# Designing a nanobody against a Dyadobacter LSM domain-containing protein

This site on the LSM domain-containing protein from Dyadobacter poses a problem of mixed chemistry. Its strands and loops place greasy leucine and isoleucine side chains among histidines, hydroxyl groups and a glutamate, so a binder must cover nonpolar surface while leaving polar groups with partners.

Target sequence: MSKRLIRISSKDIFASLEKLLKIEINAVLNNGNTHFGKLESFTNESLLIRDPRNHTHLIPLPSLYEIVYDANSK

Starting nanobody: EVQLLESGGGEVQPGGSLRLSCAASGFISSSYYYSWYRQAPGKQREWVSTIDSQGNALYAESVKGRFTISRDNAKNTLYLQMSSLRAEDTAVYYCARHKLSDYISLDEWAAVWGQGTLVTVKP

Structure prediction before any mutation:
């Protein structure tokens, strides 16, 4: 209805990161925790997101279960 | 246990360059991420740069293109090459070690810190 959520499974995450730069994402970790923020940068090993409180989070790619984002968000 | 010791700080004119060093007492290992942070007087400590286990670098937007993080595993030393320095770069610079884990909040206290080295960019 109001949101169009797209889920990117762990095996497809790295290939998707370039198109997700500067987009707000939910990084869902294998441990069940989720971290929300704007994708600022990445390497072949990790990604960097900035949350709404302007805090920076570094997440190793092997820790990711999936990425979820709203395709309708601006 | 590891101890980190920063050096290379000093006074510099705007537009100048400095190279900061961080000597580790233990072996620098690919099992850890290493970072530089800085703290200006009266400000909160701010993340500057991180080098990952494969040597890839990440930078805060405010320093991207001007600073370069690197490491020399044979010398157990982490570096921060700073160029095009500005007055807002004046701060005490700290190196830090993060254990490789499933999540790292770069704005929280790291497990191991150095004592800091002062960089002053003169007006």
């Amino acid at each position: 209805m109001s949101k169009r959520l797209i889920r990117i499974s762990s095996k497809d995450i790295f290939a998707s990161l370039e198109k997700l730069l500067k987009i707000e994402i939910n990084a869902v970790l294998n441990n069940g925790n989720t971290h929300f923020g704007k994708l600022e940068s990445f390497t072949n090993e990790s990604l960097l997101i900035r949350d709404p409180r302007n805090h920076t989070h570094l997440i190793p790619l092997p820790s990711l279960y999936e990425i979820v984002y709203d395709a309708n968000s601006k | 246990e590891v101890q980190l010791l920063e050096s290379g700080g000093g006074e510099v004119q705007p537009g100048g360059s400095l190279r900061l060093s961080c000597a580790a007492s233990g072996f620098i290992s690919s099992s850890y991420y290493y970072s530089w942070y800085r703290q200006a007087p009266g400000k909160q400590r701010e993340w500057v740069s991180t080098i990952d286990s494969q040597g890839n670098a990440l930078y805060a937007e405010s320093v991207k293109g001007r600073f370069t993080i690197s490491r020399d595993n044979a010398k157990n030393t982490l570096y921060l090459q700073m160029s095009s320095l500005r007055a807002e770069d004046t701060a005490v610079y700290y190196c830090a070690r993060h254990k490789l884990s499933d999540y790292i909040s770069l704005d929280e206290w790291a497990a191991v810190w150095g004592q800091g080295t002062l960089v002053t960019v003169k007006p």

All binding outcomes here, like the structures, come from computation rather than experiment. Numbering runs sequentially along each chain, not by an antibody scheme. Each mutant is built on and compared with the reference, the best design so far. Target residues are marked as such; all others belong to the nanobody.

## 1. A57L

Problem: What does A57L in CDR2 do?

Solution: The mutant is predicted to bind worse. A57 only grazes target T43, and with leucine the complex cannot be modelled reliably. The position may lack room for a larger side chain.

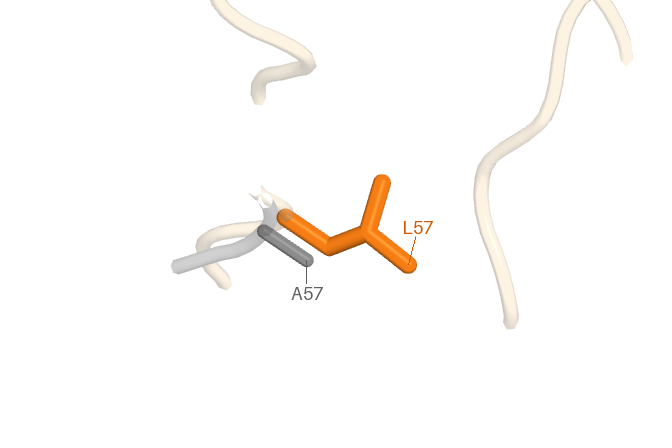
A57L, with no target residue near enough to draw; close-ups show old side chains in gray, new ones in orange and target residues in blue. Each close-up shows one of several predicted models, with close polar atoms joined by dashes; the text goes by what most predictions agree on, which may be fewer bonds.

## 2. D52F

Problem: How does D52F in CDR2 fare?

Solution: Predicted affinity falls sharply. D52 hydrogen-bonds to target T43 and rests against target E45 despite their like charges. Phenylalanine removes that repulsion but yields no trustworthy binding mode, suggesting that a small hydrogen-bonding group matters more.

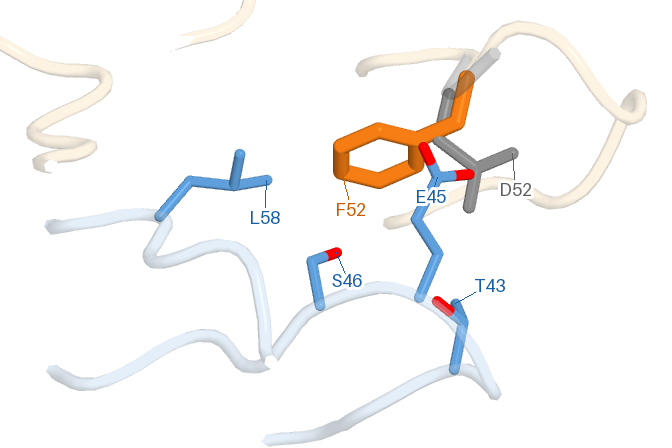
D52F overlaid on the reference pose, with target T43, E45, S46 and L58.

## 3. T50S

Problem: What follows from T50S in CDR2?

Solution: The modelled interaction gets weaker. T50 lightly touches target L58, while the serine mutant has no dependable placement. Threonine's methyl group may help cover that leucine or steady the binder's own strand.

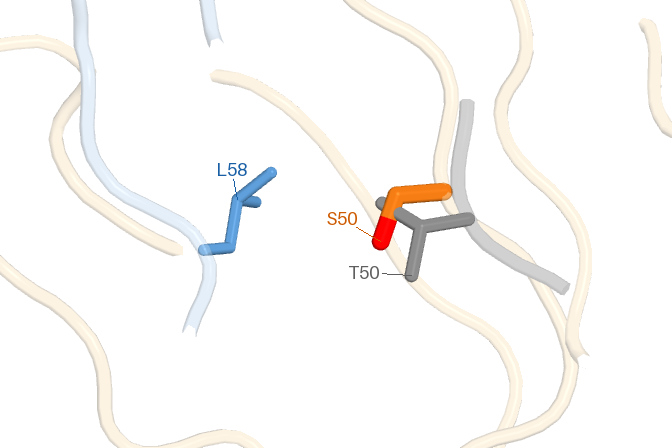
T50S beside target L58.

## 4. S53T+I104V

Problem: What happens with S53T+I104V, in CDR2 and CDR3?

Solution: The pair is predicted to be neutral and is not kept. Threonine preserves the side-chain and backbone hydrogen bonds to target E45. Valine gives up packing against target L58 but retains the backbone pairing with it, which may be what matters at position 104.

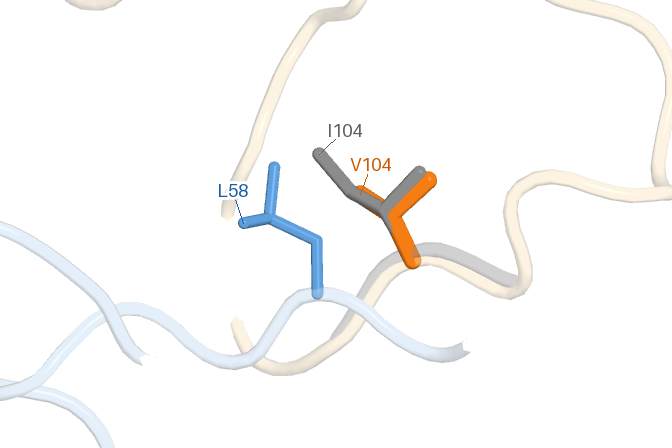
I104V beside target L58.

## 5. N56S

Problem: Does N56S in CDR2 change predicted binding?

Solution: Predicted affinity stays about level, so the reference stands. Serine still leans on target T43 but loses asparagine's hydrogen bond to target N44, which therefore seems dispensable.

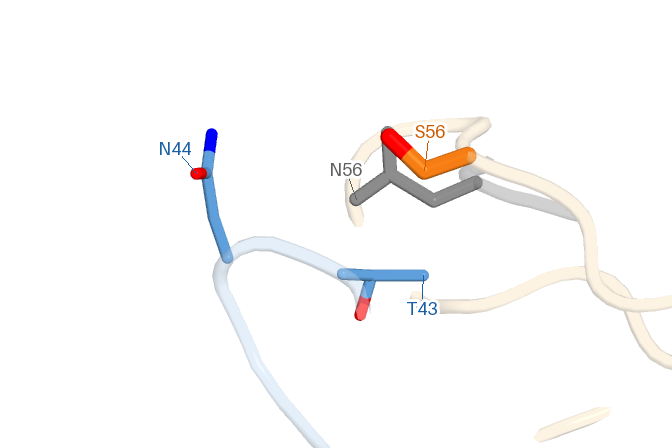
N56S with target T43 and N44.

## 6. Y103W+L106N

Problem: What is the effect of Y103W+L106N in CDR3?

Solution: This is a far poorer predicted binder. In the reference, Y103 lies against target H35 and H57, hydrogen-bonding to the latter, and L106 covers target T56 and L58. The mutant finds no convincing fit. Tryptophan's bulk, asparagine's polarity or both could be responsible.

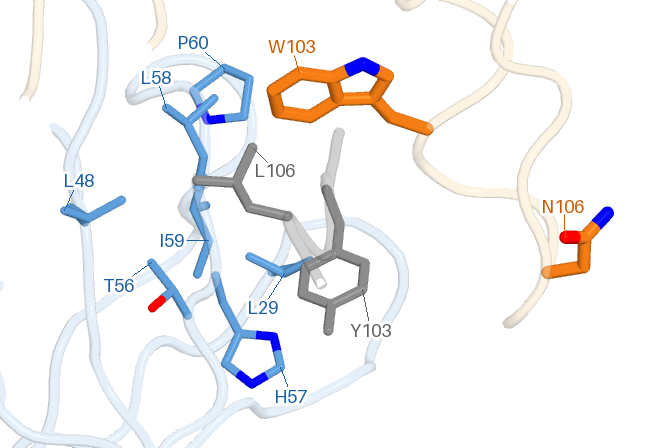
Y103W+L106N overlaid on the reference pose, with target residues including T56, H57, L58 and I59.

## 7. N56G+W109Y

Problem: How does N56G+W109Y, in CDR2 and CDR3, fare?

Solution: It is predicted to bind far better and becomes the reference. Glycine loses the bond to target N44 and only brushes target T43, while neither residue at 109 makes lasting target contact. D52 gains a hydrogen bond to target S46 and escapes the nearby charge of target E45, although S53 loses its bonds to that glutamate. Glycine may let CDR2 settle differently, but neither mutation can be credited alone.

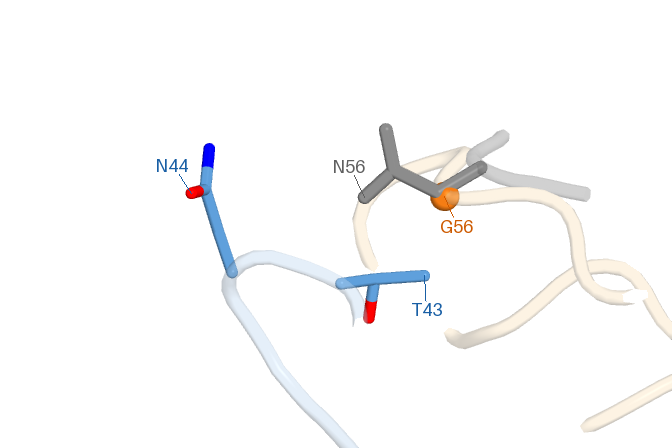
N56G with target T43 and N44.

## 8. K99N

Problem: What does K99N in CDR3 do?

Solution: Predicted affinity rises, and K99N is carried forward. Neither side chain steadily touches the target, so the effect is probably indirect. Y33 gains a hydrogen bond to target E45 and packing against target P60. Meanwhile, E61 is no longer near the like charge of target E40, and W47 loses contact with target T56.

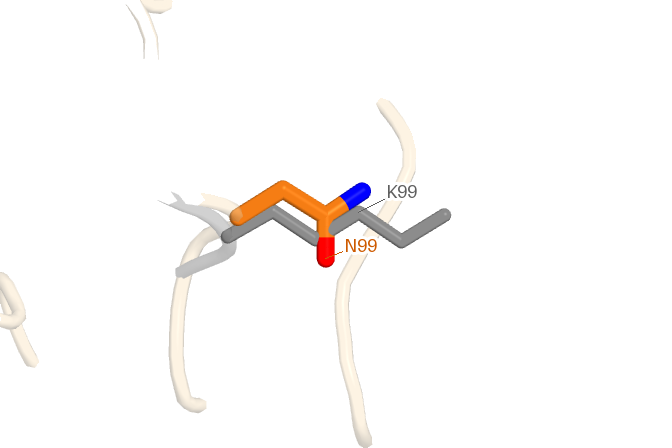
K99N, with no target residue near enough to draw.

## 9. D52E+L58G

Problem: What follows from D52E+L58G in CDR2?

Solution: The modelled interaction gets much weaker. In the reference, D52 bonds to target T43 and S46, and binder L58 spreads over target S41, F42, T43 and L58. No reliable complex emerges for the mutant. Glutamate may be too long for those bonds, and glycine offers no side chain for packing, but their shares cannot be separated.

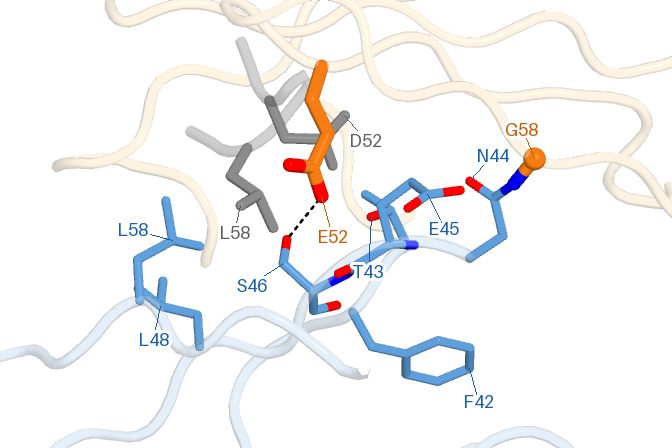
D52E+L58G with target residues including F42, T43, E45, S46 and L58.

## 10. Q54A

Problem: What is the effect of Q54A in CDR2?

Solution: The mutant is predicted to bind about equally well and is not adopted. Alanine sits against target E45 as glutamine does, so the long amide seems unnecessary. Added contacts from D102 to target S63 and from Y103 to target I59 bring no clear net gain.

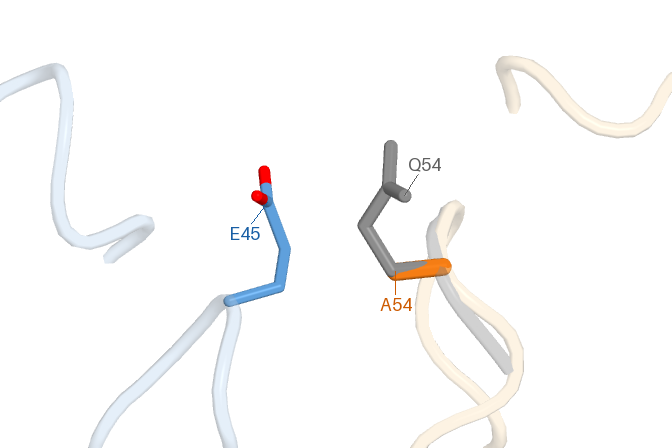
Q54A beside target E45.

## 11. Y103F

Problem: What happens with Y103F in CDR3?

Solution: This is a better predicted binder and the new reference. The ring loses its hydrogen bond to target H57 but stays against target H35 and H57 and also meets target I59. S105 now bonds to target H57. Removing the hydroxyl plausibly lets the ring nestle closer while serine satisfies the histidine.

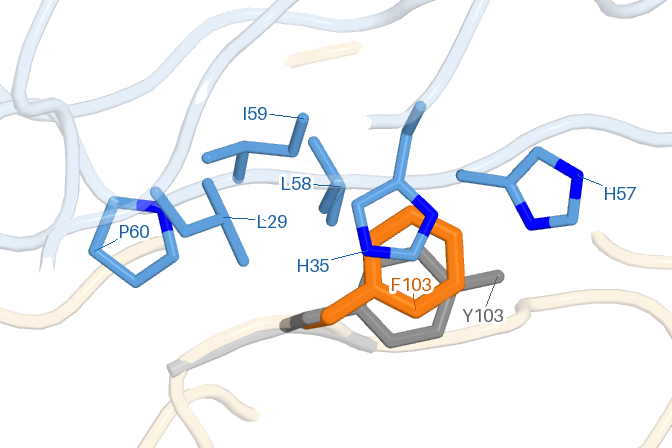
Y103F with target residues including L29, H35, H57 and I59.

## 12. D52N+S105H

Problem: How does D52N+S105H, in CDR2 and CDR3, fare?

Solution: Predicted affinity falls steeply. Both original residues make hydrogen bonds, D52 to target T43 and S46 and S105 to target H57, and the mutant cannot be placed with confidence. Asparagine swaps an acceptor for a donor and histidine adds bulk; either could disrupt these bonds.

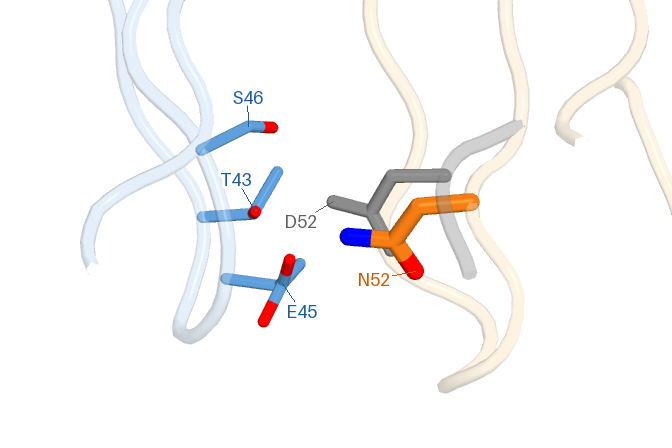
D52N overlaid on the reference pose, with target T43, E45 and S46.

## 13. F103R

Problem: What does F103R in CDR3 do?

Solution: It is predicted to be strongly deleterious. F103 nests among target H35, H57 and I59, whereas arginine gives no credible bound arrangement. A flexible, charged side chain probably suits this patch much less than a flat, nonpolar ring.

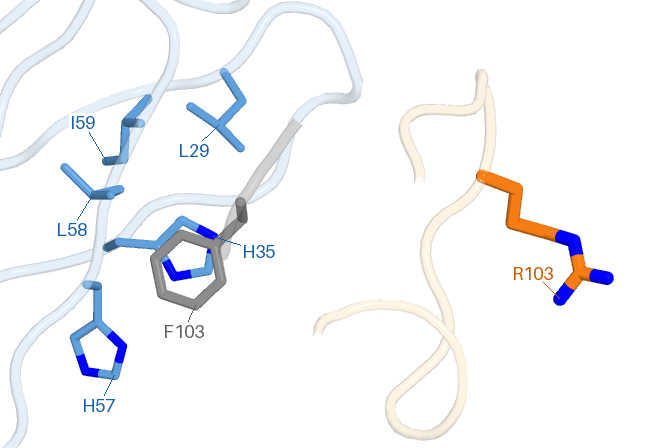
F103R overlaid on the reference pose, with target residues including H35, H57 and I59.

## 14. S101Y+F103L

Problem: What follows from S101Y+F103L in CDR3?

Solution: The mutant is predicted to bind far worse. Yet leucine reaches the same target H35, H57 and I59, position 101 still skims target P60, and D102 regains a backbone bond to target S63. These contacts do not explain the drop, and either mutation could cause it.

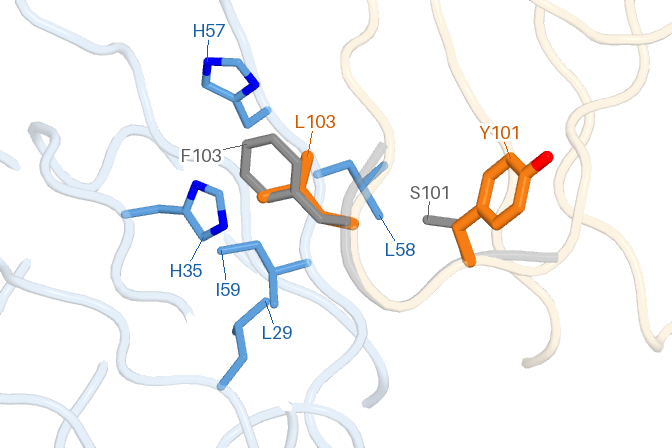
S101Y+F103L with target L29, H35, H57, L58 and I59.

## 15. D107S

Problem: Does D107S in CDR3 change predicted binding?

Solution: The modelled interaction gets far weaker. D107 rests on target H55 and hydrogen-bonds to the backbone of target T56. With serine the binding mode is uncertain, perhaps because the shorter, uncharged side chain cannot reproduce that bond.

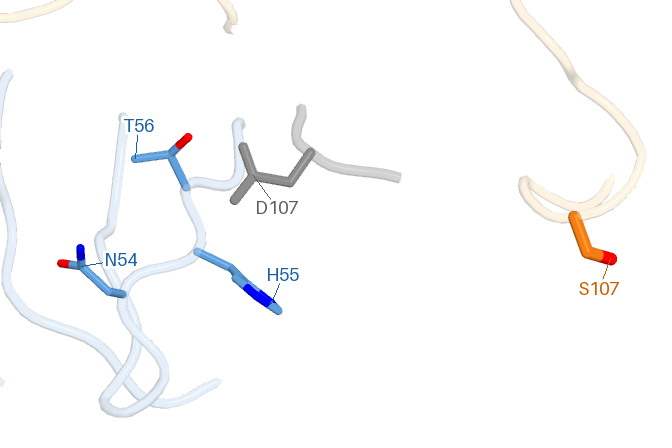
D107S overlaid on the reference pose, with target N54, H55 and T56.

## 16. L106H

Problem: What happens with L106H in CDR3?

Solution: A much poorer predicted binder results. L106 pairs its backbone with target T56 and lays its side chain over target T56 and L58. Histidine yields no reliable complex, probably because a rigid, polar ring is ill suited to this largely nonpolar contact.

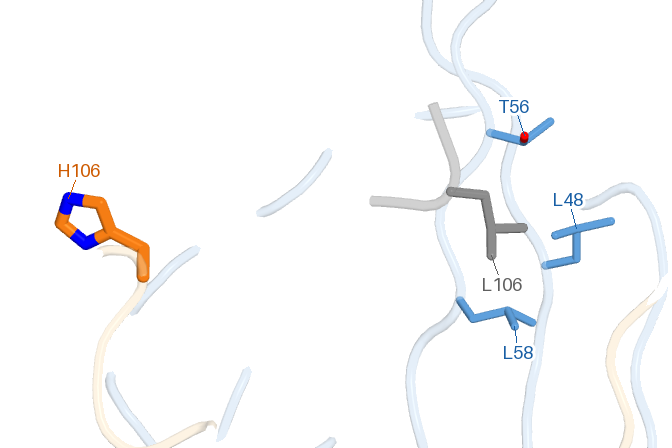
L106H overlaid on the reference pose, with target L48, T56 and L58.

## 17. S105N

Problem: What is the effect of S105N in CDR3?

Solution: Predicted affinity falls. Asparagine touches target H57 without making serine's hydrogen bond, and Y33 loses its bond to target E45. The short hydroxyl appears to have the more suitable reach.

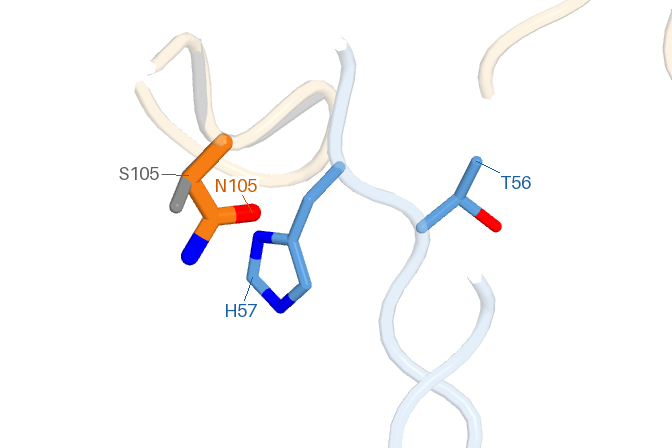
S105N with target T56 and H57.

## 18. S53Y+D102V

Problem: How does S53Y+D102V, in CDR2 and CDR3, fare?

Solution: The pair is predicted to be highly deleterious. In this reference S53 again bonds to target E45, while D102 only brushes target L29, N31, I59, P60 and S63. The mutant's placement is unresolved. Tyrosine may crowd the glutamate, or valine may reshape CDR3.

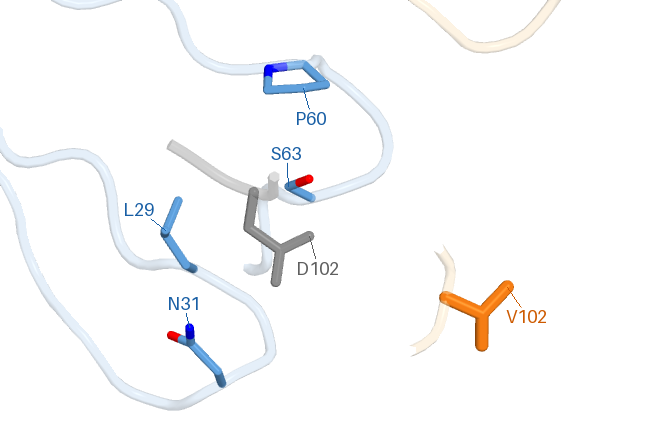
D102V overlaid on the reference pose, with target L29, N31, P60 and S63.

## What this target wants

The best design carries N56G+K99N+Y103F+W109Y. Its interface is modelled with confidence, and it is predicted to bind far better than the start.

Final sequence: EVQLLESGGGEVQPGGSLRLSCAASGFISSSYYYSWYRQAPGKQREWVSTIDSQGGALYAESVKGRFTISRDNAKNTLYLQMSSLRAEDTAVYYCARHNLSDFISLDEYAAVWGQGTLVTVKP

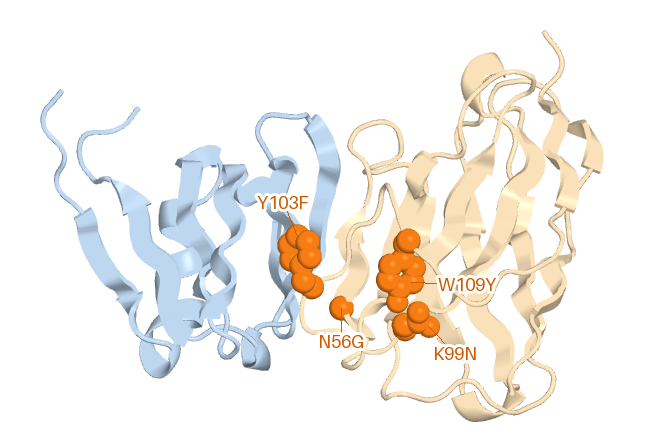
The final complex, with the target pale blue, the binder pale orange and side chains that differ from the start as orange spheres.

The predictions favor a CDR3 that runs along the target strand, with the backbones of I104 and L106 pairing to target L58 and T56. Around that pairing, they favor phenylalanine at 103 against target H35, H57 and I59, a small hydroxyl at 105, nonpolar leucine at 106, and aspartate at 107 reaching the target backbone.

In CDR2, the models favor D52 bonding to target T43 and S46, with T50 and binder L58 covering target L58. Y33 and W47 extend the packing, though neither is varied. Conservative changes at 53 and 104 and alanine at 54 appear tolerated. G56 with Y109, and separately N99, seem to help indirectly.

The predictions argue against bulk at 52 or 57, arginine at 103, an amide at 105, a polar residue at 106, and trimming 50 or 107 to serine.